The target is the acyl carrier protein of Corynebacterium.

Target sequence: MSQLGEQLARALGAQPAASEEPEDTSDTRTQITRLIARVKDMDREAVDVDADFREDLGFSRLELLELALRVEQATGLQVGDEDAFTFSTAAEVIAAVDKQNRAQ

Starting minibinder sequence: GEDFIREFRALMREARSATSYRDALQAAINILERVGSEDDEDFRSLLAMMRRARDRPNDPDASIAIKLFYRFYRLLMKRQ

This is the structural model for those sequences.
């Protein structure tokens, strides 16, 4: 049931190709921790990749949805359905991205 | 209830007629301001993000604001 989301995107058909960020050529760990640091407004070096997003890093449900969108935009990895982020830690996300990249 | 859904649909019709991403963002902001809960941190954070996207349309972060609004709205509706 993503019709409302697609209808909204279609209604905003003048939306620019705002995903024109330069390609991130960093390794996967750096790429993912950078996104996490952006969402939580923290130092990238402070991101513990084994920490639980909710329990240890304090992500709210909105912050997890934001992270899901940013990871999807940056890597193409589907990180959840429309209403949930399915990973518990950054390490899991990194492993999934690495697996996807090897399959290409 | 029905009043929230009716108001949301009316505002979405306005968003569909918008000639710019900024106008569509403003329509979504109006929805949040009128029907959003005082449930507090997430609502406030989303509203702040939507406003930043409206005011800084060339910011790469602006591109996800409307998608995030939709997903958060679906989450709220799912909780009933």
């Amino acid at each position: 049931m993503s019709q409302l989301g697609e209808q909204l995107a279609r209604a905003l058909g003048a939306q620019p190709a705002a995903s024109e960020e330069p390609e991130d050529t960093s390794d996967t760990r750096t790429q993912i921790t950078r996104l996490i640091a952006r969402v939580k407004d923290m130092d990238r070096e402070a991101v513990d990749v084994d920490a639980d997003f909710r329990e240890d890093l304090g992500f709210s449900r909105l912050e997890l949805l934001e992270l899901a969108l940013r990871v999807e935009q940056a890597t193409g990895l589907q990180v959840g359905d429309e209403d949930a982020f399915t990973f518990s830690t950054a390490a899991e996300v990194i492993a999934a991205v690495d697996k996807q990249n090897r399959a290409q | 209830g029905e009043d929230f859904i009716r108001e949301f649909r009316a505002l979405m019709r306005e968003a569909r007629s918008a000639t710019s991403y900024r106008d569509a963002l403003q329509a979504a902001i109006n929805i949040l301001e009128r029907v959003g809960s005082e449930d507090d941190e997430d609502f406030r954070s989303l509203l702040a993000m939507m406003r930043r996207a409206r005011d800084r349309p060339n910011d790469p972060d602006a591109s996800i604001a409307i998608k995030l609004f939709y997903r958060f709205y679906r989450l709220l509706m799912k909780r009933q």

None of these binders has been made or assayed, and all the structures and effects on binding are computed predictions.

The first variant, D42W+P60K, is a much poorer predicted binder than the starting design, which serves as the reference. In the reference, D42 on the binder's third helix hydrogen-bonds to target S60 and rests against target L62, while binder P60, on the fourth helix, only grazes target E21. The variant cannot be placed reliably on the target. Tryptophan is far bulkier than aspartate and lacks its carboxylate, so a lost hydrogen bond is a plausible cause, although the lysine may contribute too.

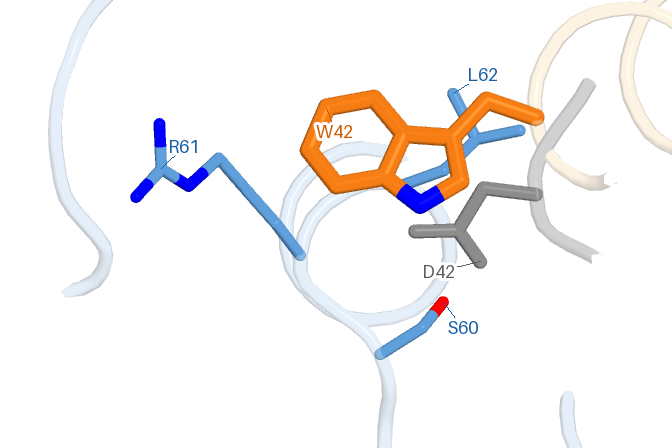
D42W near target S60, R61 and L62, with the old side chain in gray, the new one in orange and target residues in blue. Here and below, any dashes link polar atoms that lie close in one sampled model; the description keeps to bonds found in a majority of the models.

A18G+L68R is predicted to impair binding severely. Binder A18 lies in a loop and has no lasting contact with the target. Binder L68, on the fourth helix, nestles among target L62, L65, E66 and L69. The variant has no dependable pose, and the likelier culprit is the arginine, which would bring a long, charged side chain into a patch made largely of leucines.

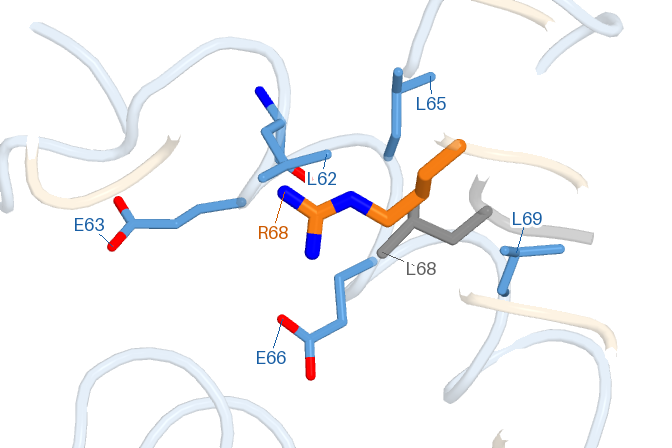
L68R laid onto the earlier design's pose, with target L62, E63, L65, E66 and L69.

L75D on its own gives a poorer predicted binder. Binder L75, further along the fourth helix, lies against target R61, and the aspartate turns that contact into a salt bridge. Elsewhere, however, binder R71 loses its salt bridge to target E72, binder F72 comes away from target L62, and binder K78 no longer packs against target D83. The new charge pair apparently fails to pay for these losses, so a substitution has to be judged across the whole interface.

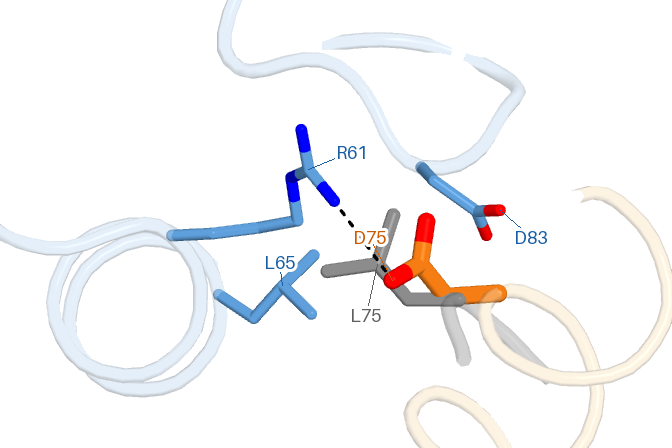
L75D with target R61, L65 and D83.

With D61S+R71E, predicted binding is greatly impaired. Both mutations alter charges on the fourth helix. Binder D61 forms salt bridges with target R38 and R70, which serine cannot do. Binder R71 lies across target L65 and L69 and pairs with target E72, so a glutamate here would face a charge of its own sign. No convincing complex emerges, and either mutation could be responsible.

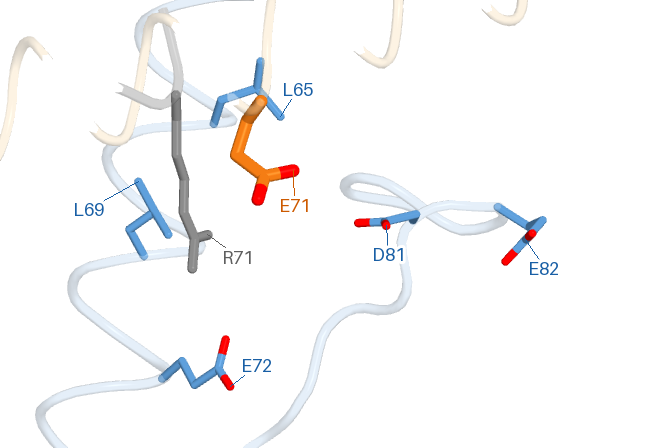
R71E with target L65, L69, E72, D81 and E82.

S20L+D42I is a far poorer predicted binder than the reference. Binder S20 is a loop residue that just brushes target A14. Isoleucine at binder position 42 might in principle pack against target L62, but its side chain cannot make the aspartate's hydrogen bond to target S60, and the variant finds no reliable placement. Both replacements of D42 so far remove that polar group, which suggests that it matters, though each comes with a second mutation.

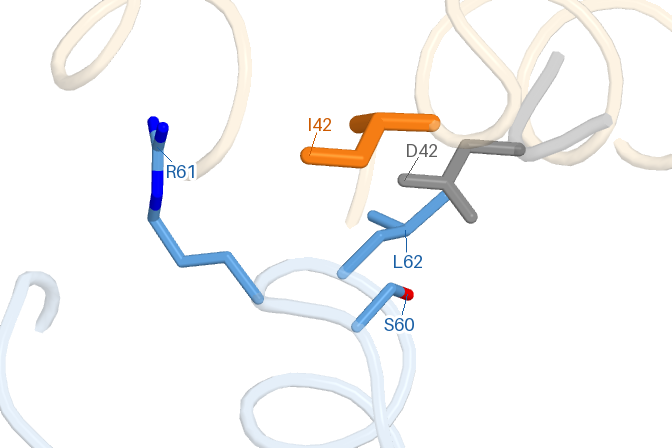
D42I with target S60, R61 and L62.

The pair I64F+Y73M is predicted to improve binding, and this variant becomes the reference. Binder I64, on the fourth helix, packs only against target R70, whereas F64 spreads over target E66, L69, R70 and Q73. A broad aromatic ring is well suited to covering a leucine together with the carbon stems of long polar side chains. On the same helix, binder Y73 touches target L4, while M73 has no persistent partner. The binder also moves on the target, and its D61 gives up the salt bridge to target R70. The wider packing of F64 is the natural explanation for the gain, but the two mutations are not tried separately.

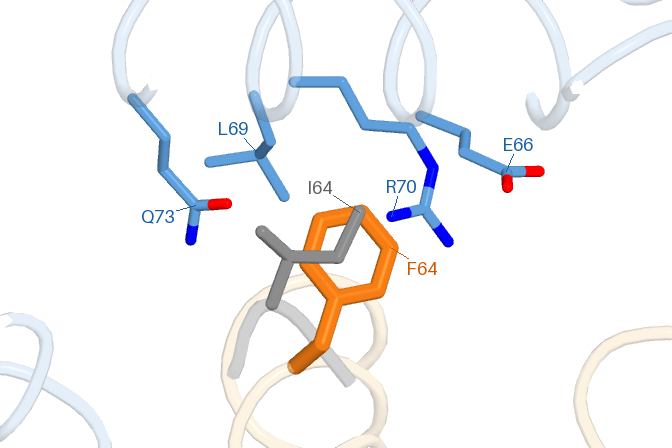
I64F with target E66, L69, R70 and Q73.

Against this new reference, F72S+L76M is predicted to impair binding badly. Binder F72 covers target L62 and L65, which the small serine hardly reaches. Binder L76, a turn further along the fourth helix, skims target R61, and methionine loses even that. In the shifted pose, binder D61 regains target R70 and binder F69 meets target L8. On the other hand, binder L46 leaves target L62, binder L75 leaves target R61, and binder R74 loses a salt bridge to target D83. Removing the ring probably loosens the hydrophobic center of the interface.

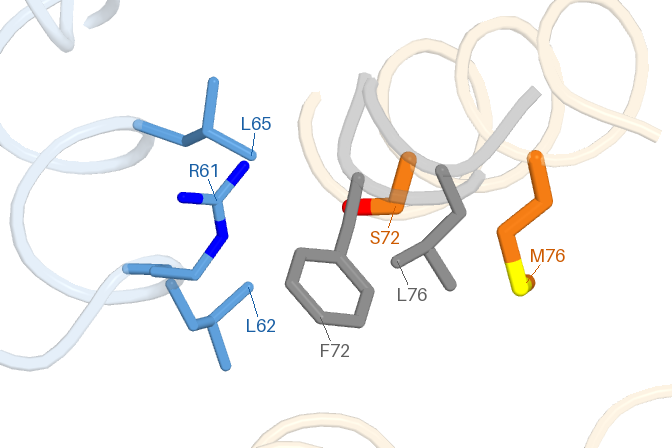
F72S+L76M with target R61, L62 and L65.

L75D, now made in the reference carrying F64 and M73, leaves predicted binding about the same. The leucine packs against target R61 and L65, and the aspartate again forms a salt bridge with R61. As the pose adjusts, binder R74 trades its salt bridges with target E82 and D83 for one with target D81. Binder R79 settles against target R61, and binder K78 stops packing on target D83. Gains and losses seem to cancel here, which shows that the cost of a mutation can depend on its background. L75 is retained.

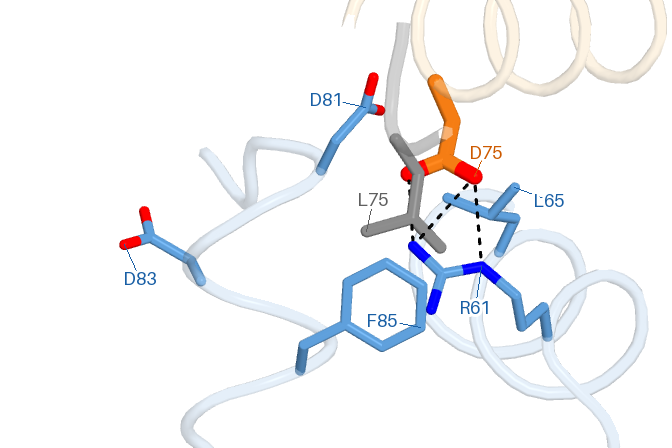
L75D with target R61, L65, D81, D83 and F85.

E14F+Y21F makes no appreciable difference to predicted binding. These positions lie on the binder's first and second helices, and neither holds a steady contact with the target before or after mutation. The pose moves, but the new phenylalanines have nothing on the target to cover, and they are not kept.

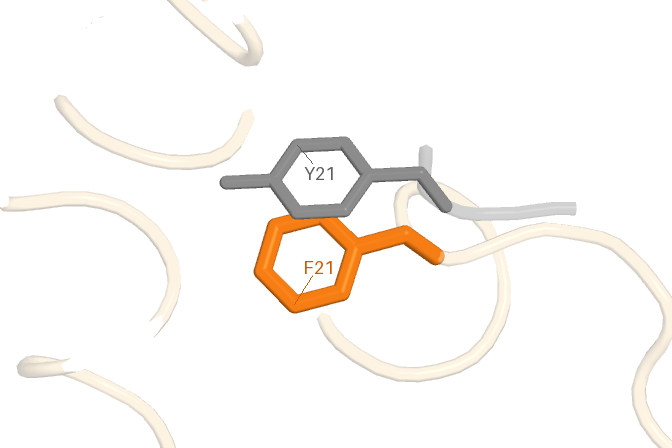
Y21F, with the old binder laid onto the new pose and no target residue near enough to draw.

The single mutation F72H yields a much poorer predicted binder, with no trustworthy pose. Histidine keeps a flat ring where binder F72 meets target L62 and L65, but that ring is smaller and carries polar nitrogens that leucines cannot hydrogen-bond to. Taken with the serine variant, this suggests that the position needs a large nonpolar surface and that ring shape alone is insufficient.

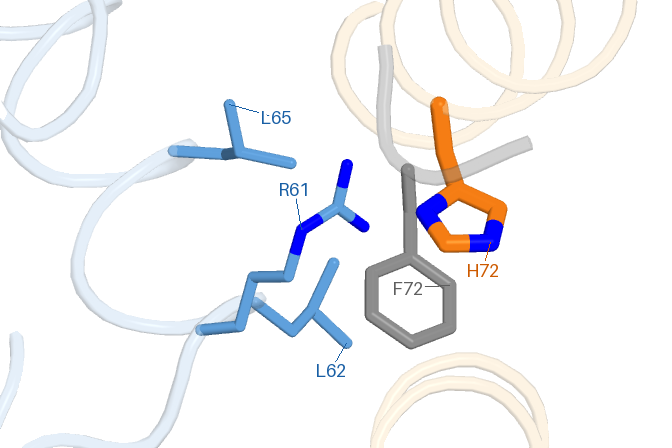
F72H with target R61, L62 and L65.

L68R by itself is predicted to impair binding drastically. The leucine's fit among target L62, L65, E66 and L69 gives way to a complex that cannot be modelled with confidence. In this background the arginine needs no help from A18G to do the damage. Although target E66 offers an opposite charge, the cost of burying a guanidinium group among leucines presumably outweighs any attraction.

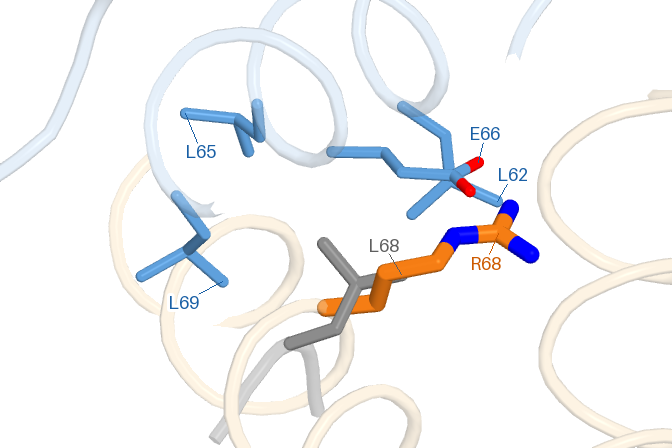
L68R laid onto the earlier design's pose, with target L62, L65, E66 and L69.

R16Q+F64Q is a much poorer predicted binder. Binder R16, on the first helix, has no regular contact with the target in the reference, while binder F64 lies over target E66, L69, R70 and Q73. The variant settles into no dependable pose. Glutamine offers much less nonpolar surface than either phenylalanine or the original isoleucine, so position 64 is the likelier source of the loss, though R16Q cannot be excluded.

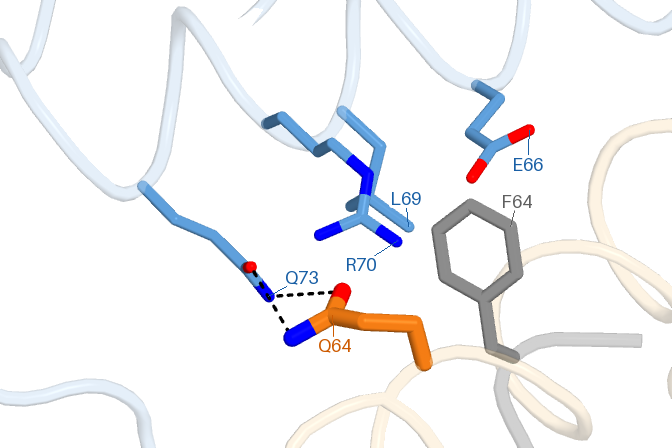
F64Q with target E66, L69, R70 and Q73.

Predicted binding is essentially unchanged by S45N. On the binder's third helix, serine and asparagine alike make only glancing contact with target L62, even though the pose shifts. This position at the rim seems to accept either small polar side chain, and the reference keeps its serine.

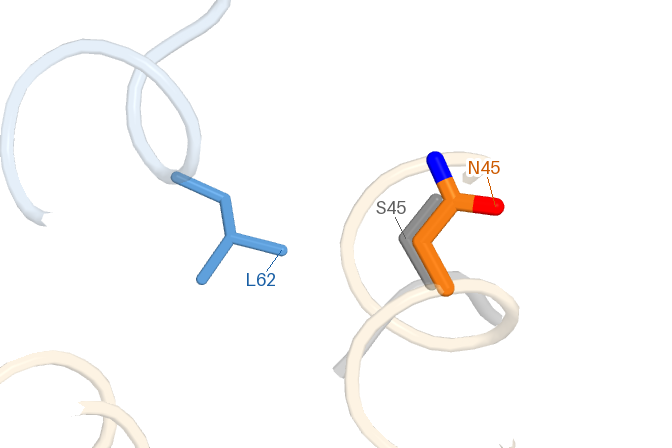
S45N beside target L62.

P60A gives a better predicted binder and is carried forward as the reference. Neither proline nor alanine at this position in the binder's fourth helix makes a steady contact with the target. The pose shifts and binder R74 loses its salt bridge to target D83, so the contacts do not explain the gain. One possibility is that alanine, which favors helices and restores a backbone NH group, changes how the helix presents its binding residues.

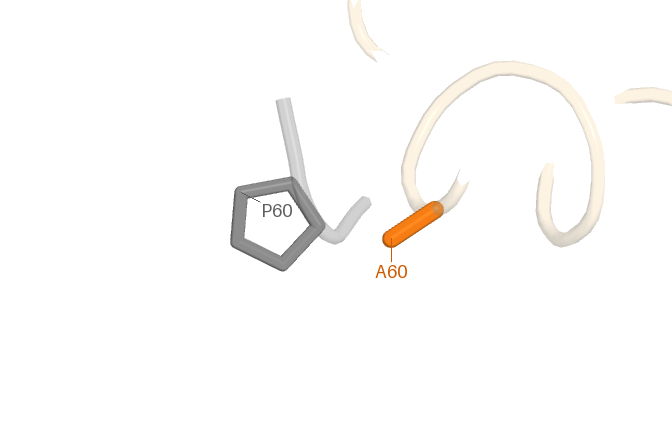
P60A, with the old binder laid onto the new pose and no target residue near enough to draw.

Relative to the reference with A60, N58D+F72H is predicted to impair binding heavily. Binder N58 sits in a loop with no sustained target contact, whereas binder F72 still covers target L62 and L65. The variant lacks a reliable pose, as F72H did alone, so the polar ring is probably enough to account for the result.

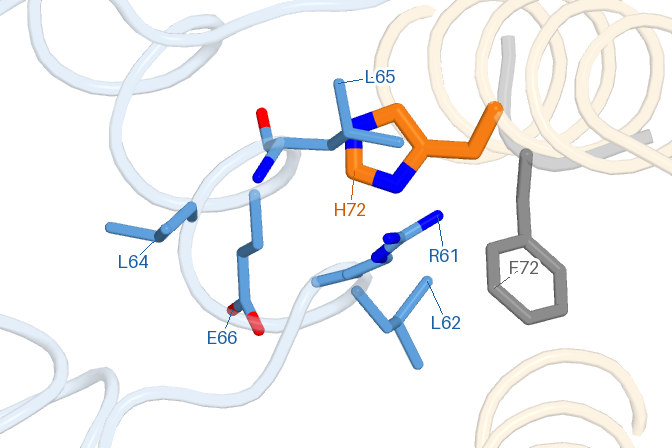
F72H laid onto the earlier design's pose, with target R61, L62, L64, L65 and E66.

E33Q+F72H is likewise a far poorer predicted binder, and its position on the target is unresolved. Binder E33, on the second helix, has no steady partner on the target. Removing its charge evidently does not make up for losing the phenylalanine over target L62 and L65.

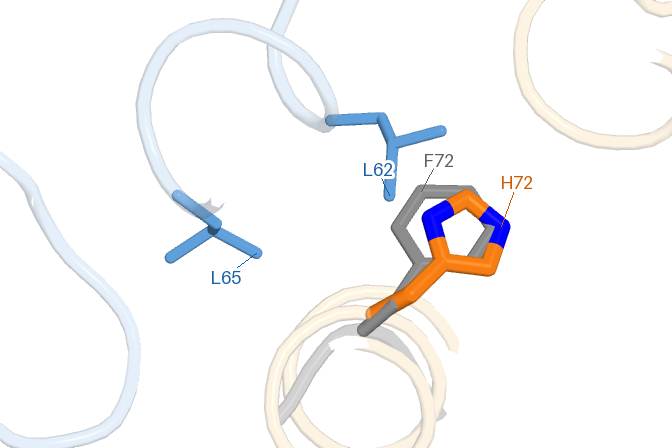
F72H laid onto the earlier design's pose, with target L62 and L65.

The combination I5V+L75D is predicted to impair binding sharply. Binder I5, on the first helix, makes no lasting target contact, and binder L75 packs against target R61. This time there is no credible pose in which to look for the aspartate's salt bridge. L75D alone was harmful or neutral in earlier backgrounds, so the larger loss could reflect I5V, the presence of A60, or their interplay with the aspartate.

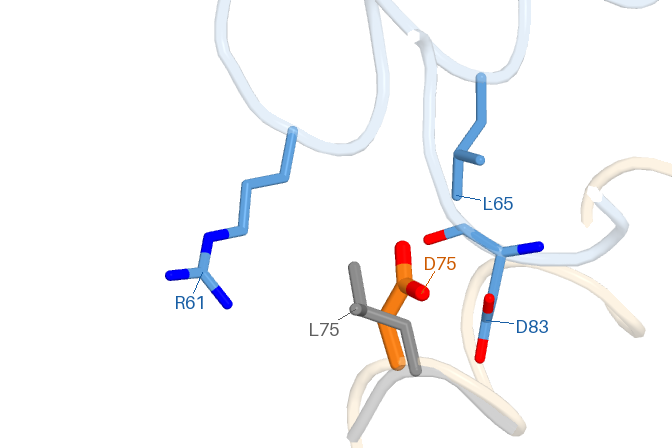
L75D laid onto the earlier design's pose, with target R61, L65 and D83.

R34Q+L75D also gives a much poorer predicted binder that cannot be placed with confidence. Binder R34, on the second helix, has no steady target contact, so the only direct contact at stake is that of binder L75 with target R61. Similar results with two different partner mutations point toward the aspartate being poorly tolerated in this reference, although it is not tried alone here.

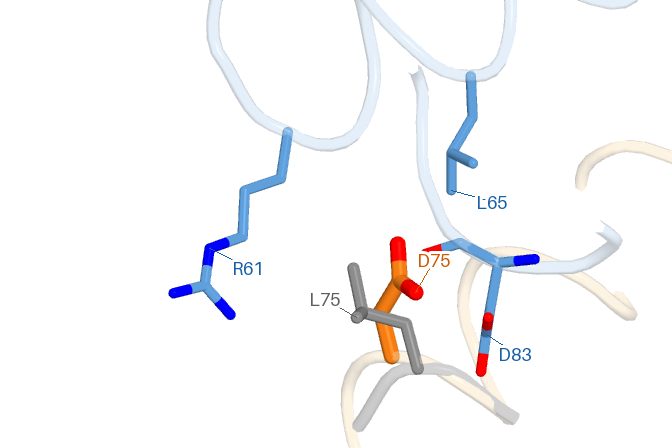
L75D laid onto the earlier design's pose, with target R61, L65 and D83.

S45N+R71M is a poorer predicted binder than the reference. Binder position 45 again only brushes target L62, before and after. Binder R71 packs against target L69 and E82 and forms a salt bridge with target E72, whereas in the shifted pose M71 touches only target L65. Since S45N was neutral in the previous reference, the methionine is the probable cause. It can supply nonpolar packing, but it has no charge to offer the target's glutamate.

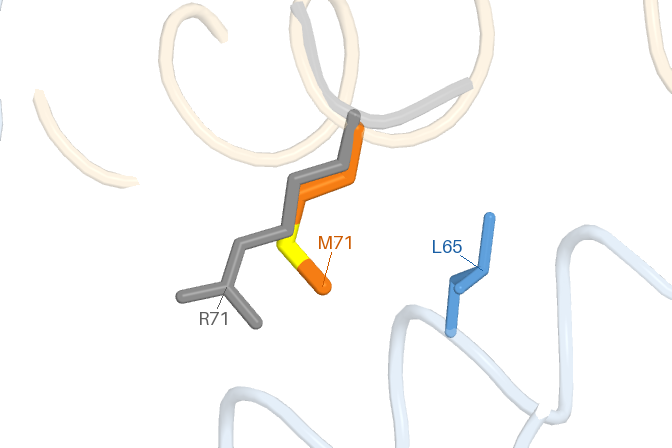
R71M beside target L65, with the old binder laid onto the new pose.

The best design overall therefore carries P60A+I64F+Y73M. It is a far better predicted binder than the starting design, and its interface is modelled with confidence.

Final sequence: GEDFIREFRALMREARSATSYRDALQAAINILERVGSEDDEDFRSLLAMMRRARDRPNDADASFAIKLFYRFMRLLMKRQ

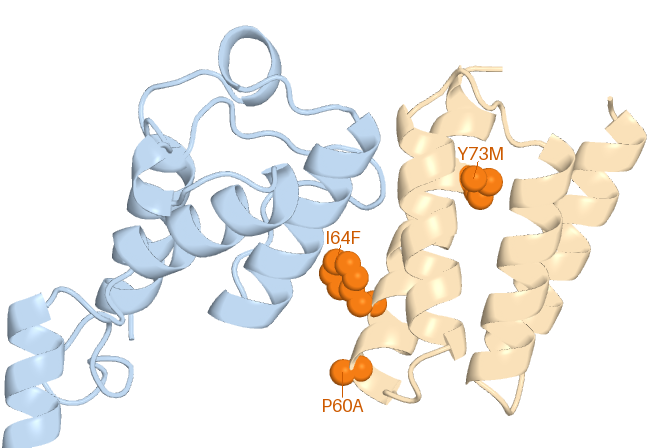
The whole final complex, with the target in pale blue, the binder in pale orange and the side chains that differ from the start as orange spheres.

For this target, the predictions favor a binder helix that lays nonpolar side chains over target L62, L65 and L69. Binder L68 and F72 form the center, with L46 helping to cover target L62 and K67 resting on target L69. Binder F64 extends the covered surface toward target E66, R70 and Q73. Polar or charged replacements are best avoided at binder positions 68 and 72, and probably at 64 as well.

Around that center, the predictions favor positive side chains facing the target's acidic residues: binder R71 with target E72, R74 with E82, and K78 with D83. At the other edge, binder D42 hydrogen-bonds to target S60 and to the backbone of target L62. Variants that remove the charge at binder position 71 or put a hydrophobic residue at 42 all fare worse, though always alongside another mutation. Opposite target R61, leucine is the safer choice at binder position 75, because aspartate never improves predicted binding even when it forms a salt bridge. Away from the contacts, the predictions prefer alanine to proline at binder position 60, and show no benefit from phenylalanines at positions 14 and 21.